Student: The target is a bacterial mechanosensitive ion channel MscS C-terminal domain-containing protein, with this sequence: MSLLIPIGVSYDSDPDRVEKILVQEAQKAAGEIAGFLKEPPPFVRFIPGFGDSSLNFTLICQIAEYVDQYLVQHELRKRIFKRFKEEGIEIPFPIRTVYLKQAKEQI

The starting antibody Fv, numbered sequentially along each chain, is: VH: QVQLQQSGAELVKPGASVKLSCKASGYISIFFFMHWVKQRPGQGLEWIGEIYLFDGDTNYNQIFEGKATLTVDKSSTTAYLQLSSLTSEDSAVYYCARARGAARGMAYWGQGTSVTVSS VL: DIVMTQSPSSLTVTAGEKVTMTCKSSQSLFKEETEINYLTWYQQIPGQPPKLLIYWASKRYSGVPDRFTGSGSGTDFTLTISSVQAEDLAVYYCQNNLKPPRTFGVGTKLELK

The predicted pose of the binder on its target:
């Protein structure tokens, strides 16, 4: 089950570096947060891309059950915030709750 | 554009305290560190510490622990440096500087505030 | 604490000459996770606040002329000015940006003959 986490950064950020950092944090978290699946591995897309005041990414994670979204998103956003603070990546927007998509094969 | 406006010069007596301010204006994010730097006349730069405007998280240079206290008012985007138990060793220019996170160094600097401690 | 040692303490040169100054840290400033050396260089013209020149050891800050080049890794770093100009007369500081305390070197003073 996919969890889609929107992440925004300032325009003077390096998109390749942001993607690398997000993937690293998600991979570490998948080994440590209950309900966060290692496989398929988390990945990042530069989507929706250019916003009014930010570069916008989507971090795609796999979770075991619908209810796991709350713990996984909560803990993962705290890790990302701490890492961005360490690395000098500016976050222009607050963390937001995301909607989950169910597997397409469900009726 | 980002601007850092520091408070005016201070002439103070030994043993007193002083509170210096640094107001950030322009393109305001609160997700940055404000640094404070001391420079005595004719001398180099000394890092005092840093404070994150969003959450008030601080890191101090050990030699300024007990001397310096960093605070913020994030609603006004203003950082403060309080210096206590002033001695002649505290006579210096004090700069605030804004970093883009801890890792990229200080891109924006205030004009400096002169503190003179005289008996 | 990471101690930053700069040399030489001063340099006197003719305009147009190449200048090299060094900065050594007591601990490596390289972070394997990011593959970045967290060393920053500043320029301070007398009577002015410092200005950011170089971050991550080698990356020029916006508006910094191409004649300024940062290099080095680990514990050994170099700032090079390929052709010194009159406006380059300043004190140059390196700084540890790996971790607090974010200590400065004592500076290298650049003067013209």
């Amino acid at each position: 089950m996919s969890l889609l986490i929107p992440i925004g950064v300032s325009y003077d950020s390096d998109p390749d570096r942001v993607e690398k950092i997000l993937v690293q944090e998600a991979q570490k978290a998948a080994g440590e947060i209950a309900g966060f699946l290692k496989e398929p591995p988390p990945f990042v897309r530069f989507i929706p891309g250019f916003g009014d005041s930010s570069l916008n990414f989507t971090l795609i994670c796999q979770i075991a059950e619908y209810v796991d979204q709350y713990l996984v998103q909560h803990e993962l956003r705290k890790r990302i915030f701490k890492r961005f603070k360490e690395e000098g990546i500016e976050i222009p927007f607050p963390i937001r709750t995301v909607y989950l998509k169910q597997a397409k094969e469900q009726i | 554009q980002v601007q850092l406006q520091q408070s005016g010069a201070e002439l103070v007596k030994p043993g007193a305290s002083v509170k210096l301010s640094c107001k950030a204006s322009g393109y305001i994010s609160i997700f940055f560190f404000m640094h404070w730097v001391k420079q005595r006349p004719g001398q180099g730069l000394e890092w005092i510490g840093e404070i994150y405007l969003f959450d008030g998280d601080t890191n101090y240079n050990q030699i300024f622990e007990g001397k310096a206290t960093l605070t913020v008012d994030k609603s006004s985007t203003t950082a403060y440096l309080q210096l206590s138990s002033l001695t002649s060793e505290d006579s210096a220019v004090y700069y605030c500087a804004r970093a883009r996170g801890a890792a990229r160094g200080m891109a924006y600097w205030g004009q400096g505030t002169s503190v003179t401690v005289s008996s | 604490d990471i101690v930053m040692t700069q040399s030489p303490s001063s340099l006197t040169v003719t305009a147009g000459e190449k200048v090299t100054m060094t900065c050594k840290s007591s601990q490596s400033l390289f972070k394997e996770e990011t593959e970045i050396n967290y060393l920053t260089w500043y320029q301070q013209i007398p009577g002015q606040p410092p200005k950011l020149l170089i971050y991550w050891a080698s990356k020029r800050y916006s508006g910094v002329p191409d004649r300024f080049t940062g290099s080095g890794s680990g514990t050994d770093f170099t700032l090079t000015i390929s052709s010194v100009q009159a406006e380059d007369l300043a004190v140059y500081y390196c700084q540890n940006n790996l971790k607090p305390p974010r200590t400065f070197g004592v500076g290298t003073k650049l003067e013209l003959k």

Tutor: The structures and effects we discuss are a model's predictions, plausible but not verified by measurement.

Student: What does D to F at position H:57 do?

Tutor: Predicted affinity is much lower. In CDR-H2 of the binder's heavy chain, H:D57 forms a salt bridge with the target's K85, and with phenylalanine the model finds no reliable binding arrangement. A bulky, nonpolar ring is probably a poor partner for the lysine's charged tip.

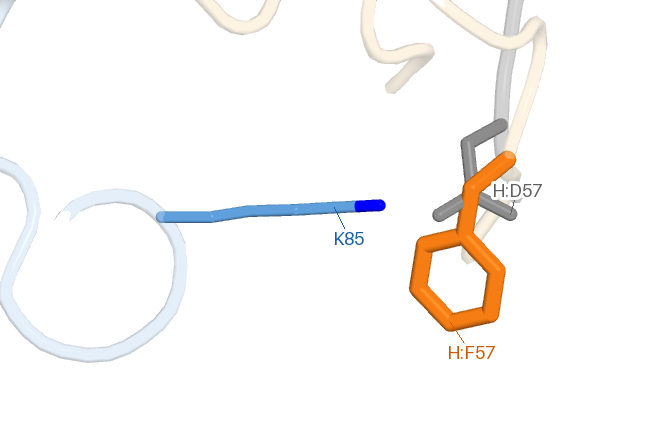
D to F at position H:57 near target K85, with the old side chain gray, the new one orange and the target blue. The close-ups each come from a single predicted structure, whose polar contacts are dashed; the discussion ignores those that don't recur across predictions.

Student: Using L: for the light chain and no prefix for the target, what about F to W at position H:31 with W to D at position L:56?

Tutor: This design is a far poorer predicted binder. H:F31 in CDR-H1 rests against the hydrophobic F81 and I91, while L:W56 in CDR-L2 lies against R17. No dependable pose remains. The larger ring may crowd the first site, or aspartate may give up useful surface at the second, but the pair cannot be separated.

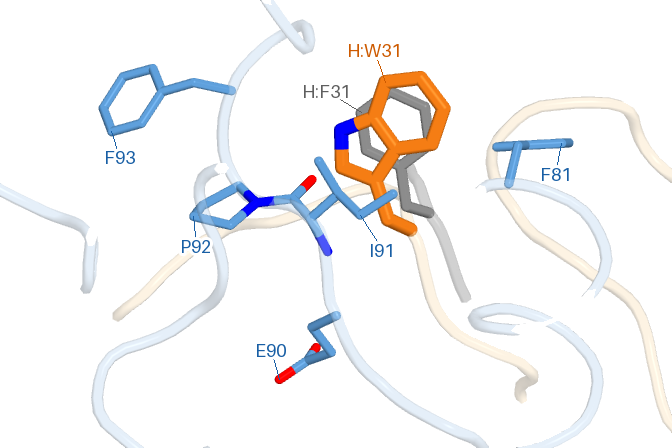
F to W at position H:31, with target F81, E90, I91, P92 and F93.

Student: And Y to T at position H:52?

Tutor: It is predicted to destabilize the complex severely. The tyrosine, in CDR-H2, lies against both F81 and K85, and with threonine the binder cannot be placed with confidence. Threonine keeps a hydroxyl but presumably lacks the ring's reach and surface.

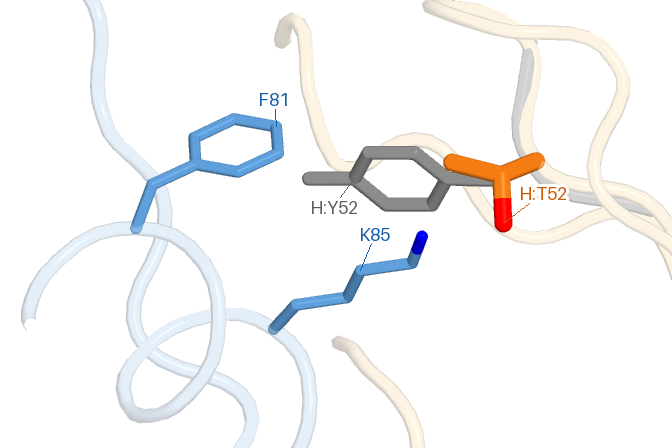
Y to T at position H:52, laid onto the earlier design's pose, with target F81 and K85.

Student: How does F to W at position H:33 fare?

Tutor: Predicted affinity is about the same, so we keep the starting sequence as the working design. Both rings sit against K85 from CDR-H1, and tryptophan's NH adds a hydrogen bond to that residue's backbone. Meanwhile H:Y52 loses contact with F81, which may cancel the gain.

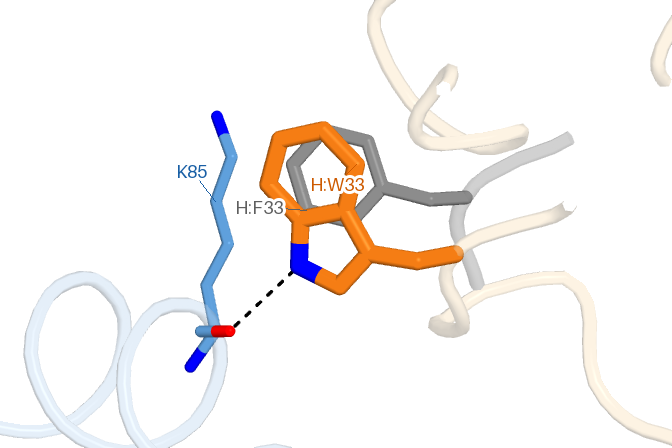
F to W at position H:33, with target K85.

Student: What if we combine S to Y at position H:29 with Y to F at position L:38?

Tutor: The predicted effect is strongly negative. Both CDR1 residues form hydrogen bonds to glutamates, H:S29 with E90 and L:Y38 with E87. One change adds much bulk and the other removes a hydroxyl. The resulting pose is too uncertain to interpret, and either could be responsible.

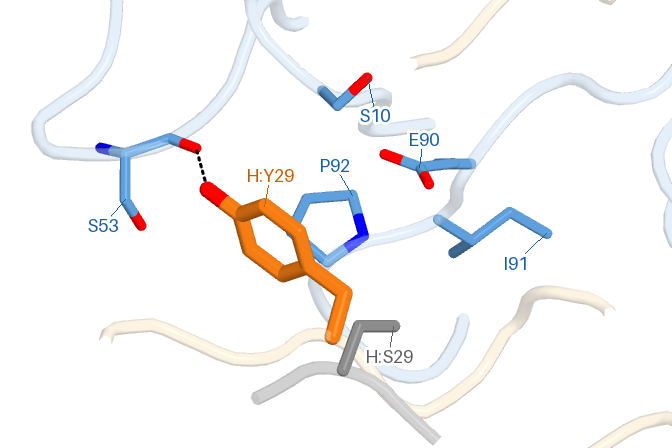
S to Y at position H:29, with target S10, S53, E90, I91 and P92.

Student: What about G to S at position H:101 with A to D at position H:102?

Tutor: This is a better predicted binder, and it becomes the working design. In CDR-H3, the glycine only grazed K85 and G88, and the alanine made a backbone hydrogen bond with K85. Now H:S101 hydrogen-bonds to D12, S13 and the backbone of E90. H:D102 forms a salt bridge with R17 and hydrogen bonds to the backbones of D14 and G88, while H:R104 reaches the backbone of D12.

Student: Is anything given up?

Tutor: The hydrogen bonds from H:S29 to E90 and L:Y38 to E87 go, as does a salt bridge from L:E33 to K28. The new polar network across two target loops seems to outweigh them, though the credit belongs to both changes together.

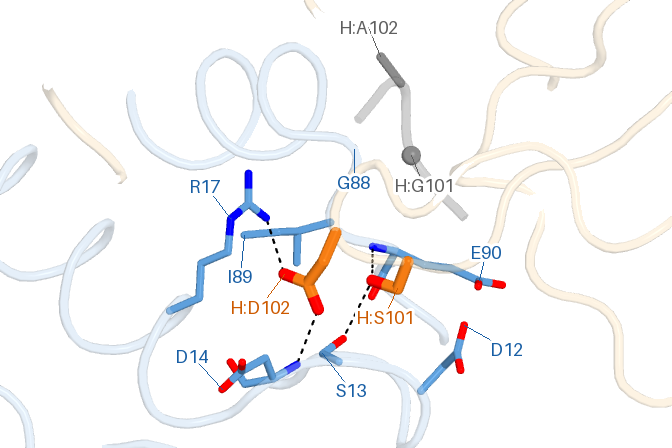
G to S at position H:101 and A to D at position H:102, with the old binder laid onto the new pose beside target D12, S13, D14, R17, G88, I89 and E90.

Student: From there, what do S to L at position H:29 and D to R at position H:102 do?

Tutor: Predicted affinity falls sharply. In the working design, H:S29 touches E90 and hydrogen-bonds to the backbone of I91, while H:D102 pairs with R17. Leucine's side chain cannot hydrogen-bond, and arginine would bring a positive charge toward R17. Either might explain why no convincing pose emerges.

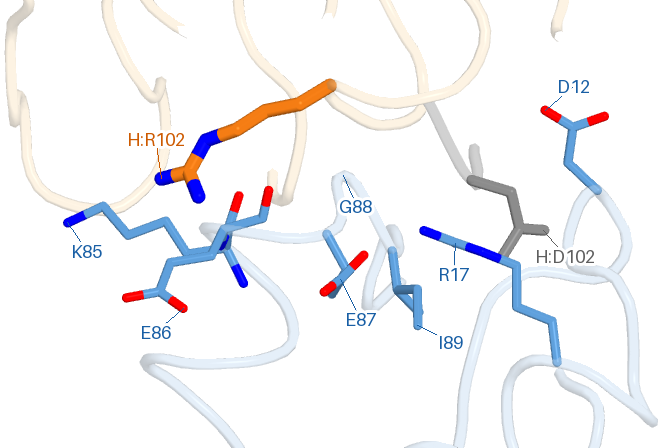
D to R at position H:102, laid onto the earlier design's pose, with target D12, R17 and K85 through I89.

Student: And S to N at position H:29 by itself?

Tutor: The predicted effect is positive, and we carry it forward. Asparagine keeps the hydrogen bond to the backbone of I91 and rests against F93 instead of E90. Its neighbors H:I28 and H:I30 also gain contact with F93, and H:S101 settles against E90. A somewhat longer polar side chain may let CDR-H1 cover the aromatic ring while staying anchored.

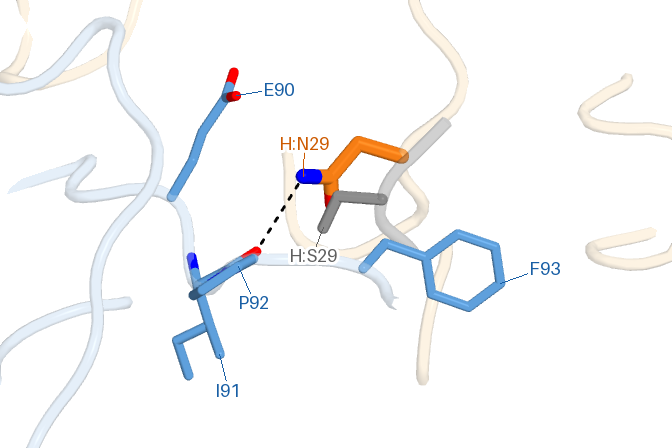
S to N at position H:29, with target E90, I91, P92 and F93.

Student: What does F to W at position H:33 do in this background?

Tutor: Here it is predicted to stabilize the complex, and it joins the working design. As before, tryptophan preserves the packing against K85 and adds a hydrogen bond to its backbone. This time no contact is lost elsewhere, which may be why the extra bond pays off. A change that is neutral in one setting can help in another.

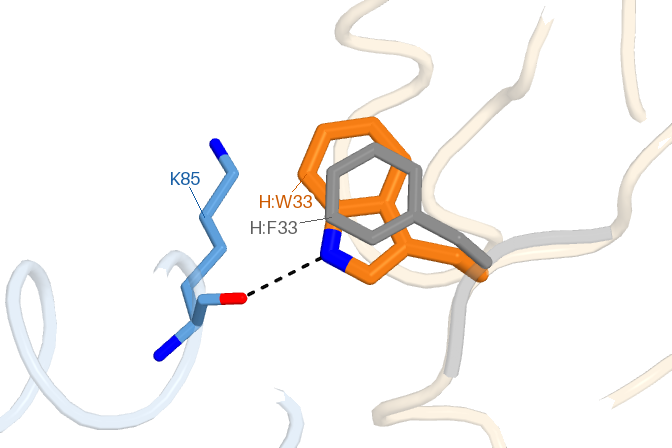
F to W at position H:33, with target K85.

Student: How about A to G at position H:103 together with K to H at position L:31?

Tutor: That gives a much poorer predicted binder. At H:103 in CDR-H3, either residue only brushes R17, E87 and G88. In CDR-L1, the lysine's salt bridge with E87 gives way to faint contact between the shorter, mostly neutral histidine and R83 and E87. H:D102 also loses its packing against S13 and D14. This design cannot tell us which change matters more.

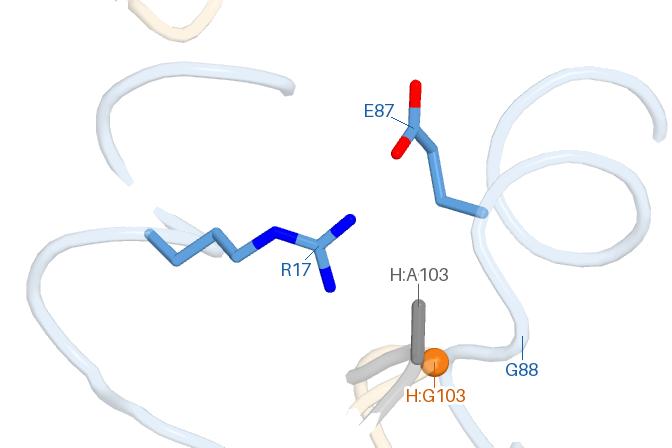
A to G at position H:103, with target R17, E87 and G88.

Student: Then what does A to G at position H:103 do alone?

Tutor: Predicted affinity is again far lower, so the histidine is not needed for a large loss. The position's own faint contacts stay the same. L:Y38 regains its hydrogen bond to E87, but packing is lost between H:S101 and S13, L:Y38 and R17, and L:W56 and D14. Glycine's flexibility may loosen a loop that positions other residues.

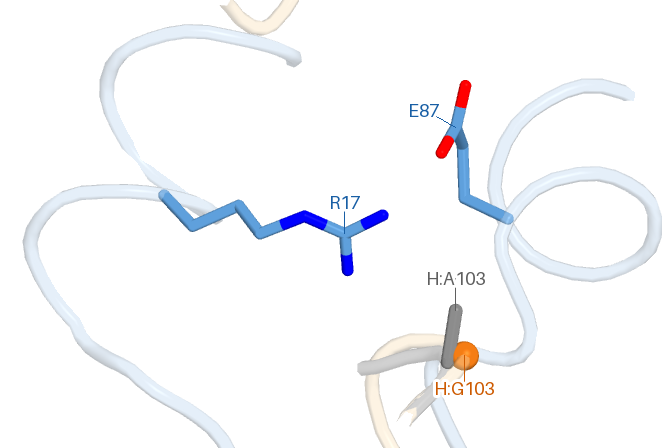
A to G at position H:103, with target R17 and E87.

Student: What happens with S to W at position H:101?

Tutor: The complex is predicted to be greatly destabilized. Serine fits among D12, S13 and E90, hydrogen-bonding with each, whereas the tryptophan design has no trustworthy pose. There is probably too little room for a double ring.

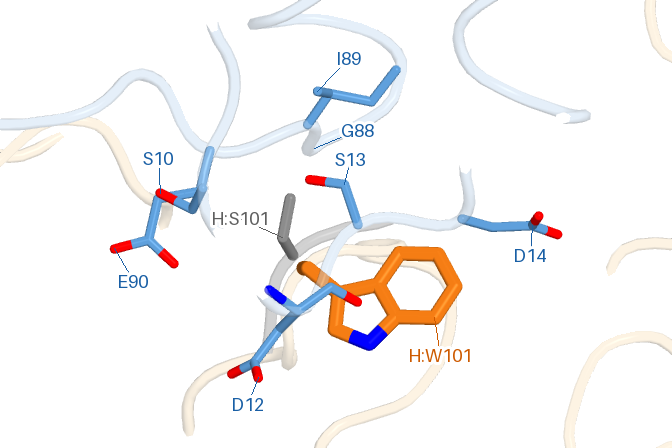
S to W at position H:101, with target S10, D12, S13, D14, G88, I89 and E90.

Student: And S to E at position H:101?

Tutor: The predicted effect is heavily negative too, again without a settled pose. Glutamate is polar, but it is longer than serine, cannot donate a hydrogen bond as the hydroxyl does, and brings negative charge near D12 and E90. Together, the two designs suggest that this site needs something small.

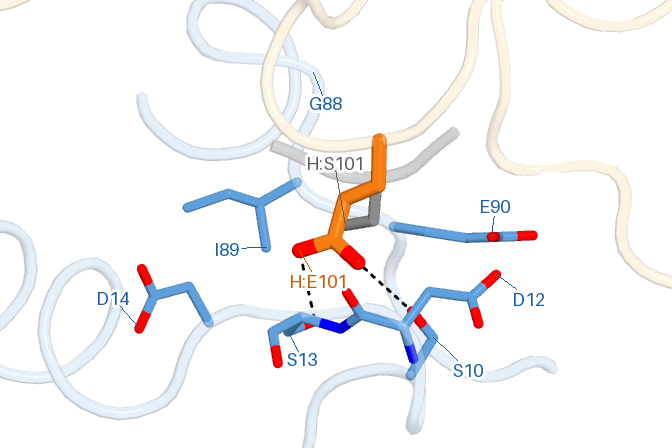
S to E at position H:101, with target S10, D12, S13, D14, G88, I89 and E90.

Student: What about Y to F at position H:52?

Tutor: It makes a far poorer predicted binder. Both rings lie against K85, so the local contacts do not explain the loss. Elsewhere, H:F31 gains contact with F84, K85 and E90, while H:S101 loses its packing against S13 and H:D102 its backbone hydrogen bond to R17. Since threonine also fares badly, ring and hydroxyl may both be needed to seat the binder.

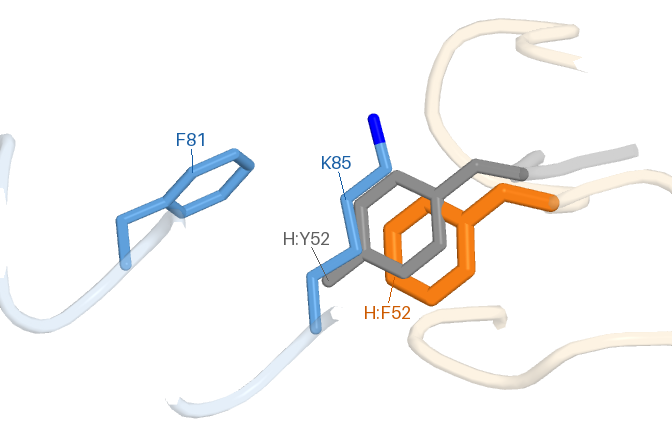
Y to F at position H:52, with target F81 and K85.

Student: How does D to S at position H:57 compare?

Tutor: Predicted affinity is essentially unchanged, and the working design keeps aspartate. The salt bridge and packing with K85 become a hydrogen bond, and L:E33 gains a hydrogen bond to Q24. Set beside the phenylalanine result, this suggests that a small polar partner is enough, perhaps because H:D55 still pairs with the lysine's charge.

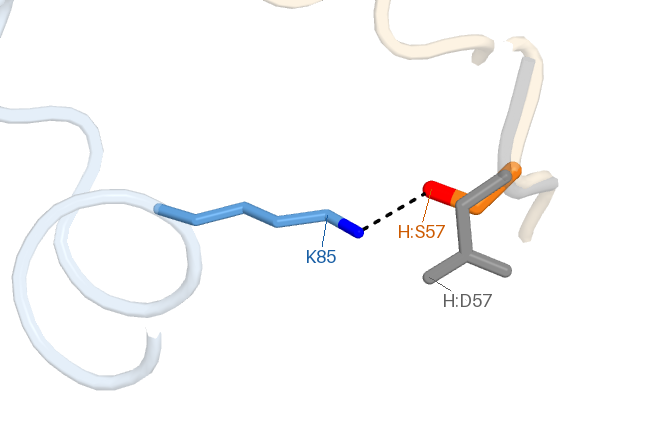
D to S at position H:57, with target K85.

Student: What about F to Y at position H:31 with K to H at position L:31?

Tutor: The pair is predicted to destabilize the complex substantially. Tyrosine keeps the contacts with F81 and I91 but loses F93, as does H:I30. Histidine again gives up the salt bridge with E87, and CDR-H3 loses some contact with S13 and R17. A hydroxyl may suit the hydrophobic patch poorly, but neither change is seen alone.

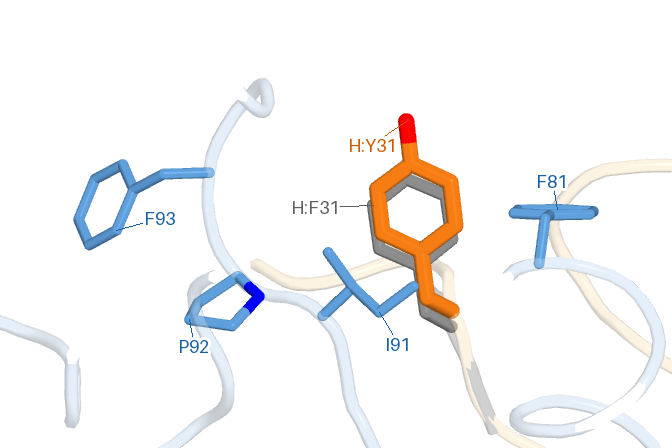
F to Y at position H:31, with target F81, I91, P92 and F93.

Student: And I to T at position H:28?

Tutor: Predicted affinity is lower. In the working design this CDR-H1 isoleucine makes only glancing contact with F93, and so does threonine, so the contacts offer no clear explanation.

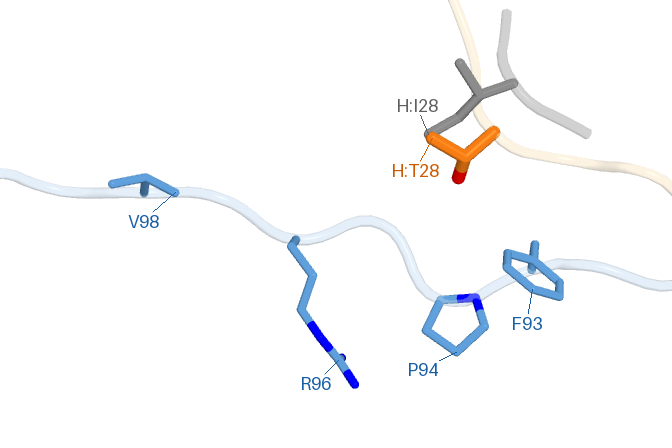
I to T at position H:28, with target F93, P94, R96 and V98.

Student: Which design comes out best overall?

Tutor: The one combining S to N at position H:29, F to W at position H:33, G to S at position H:101 and A to D at position H:102. It is a far better predicted binder than the start, though its modelled interface is only moderately certain. Its sequence is: VH: QVQLQQSGAELVKPGASVKLSCKASGYINIFFWMHWVKQRPGQGLEWIGEIYLFDGDTNYNQIFEGKATLTVDKSSTTAYLQLSSLTSEDSAVYYCARARSDARGMAYWGQGTSVTVSS VL: DIVMTQSPSSLTVTAGEKVTMTCKSSQSLFKEETEINYLTWYQQIPGQPPKLLIYWASKRYSGVPDRFTGSGSGTDFTLTISSVQAEDLAVYYCQNNLKPPRTFGVGTKLELK

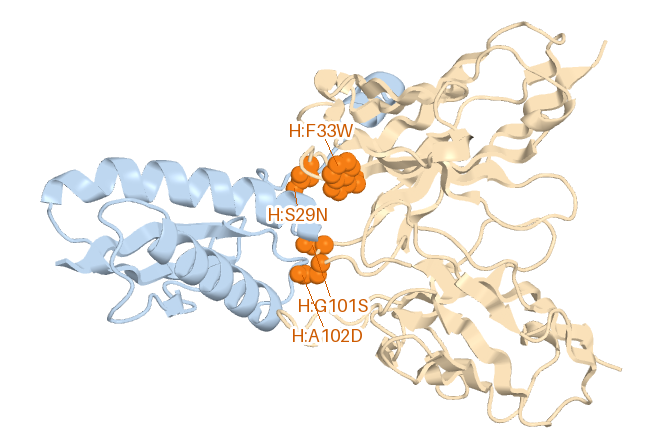
The final complex, with the target pale blue, the binder pale orange and the side chains that differ from the start as orange spheres.

Student: So what does this target want from a binder?

Tutor: The predictions favor a compact polar CDR-H3 spanning the loops around D12 and G88. That means a small hydrogen-bonding serine at H:101, aspartate at H:102 facing R17, and alanine rather than glycine at H:103. H:R98 and H:R100 supply positive charges for E90 and D12.

Around the helix residue K85, they favor tryptophan at H:33, tyrosine at H:52 and a small polar residue at H:57, alongside the acidic H:D55. The hydrophobic patch of F81, I91 and F93 is covered by H:I30, H:F31 and H:F54, with asparagine at H:29 bonding to the backbone. The light chain sets L:Y38 and L:W56 against R17 and pairs L:K31 with E87, though the evidence for these comes only from contacts and combined changes.

The predictions argue against bulk or negative charge at H:101, a nonpolar ring at H:57, and removing either the ring or the hydroxyl at H:52. They also warn against assuming that lightly contacting positions such as H:28 and H:103 are free to change.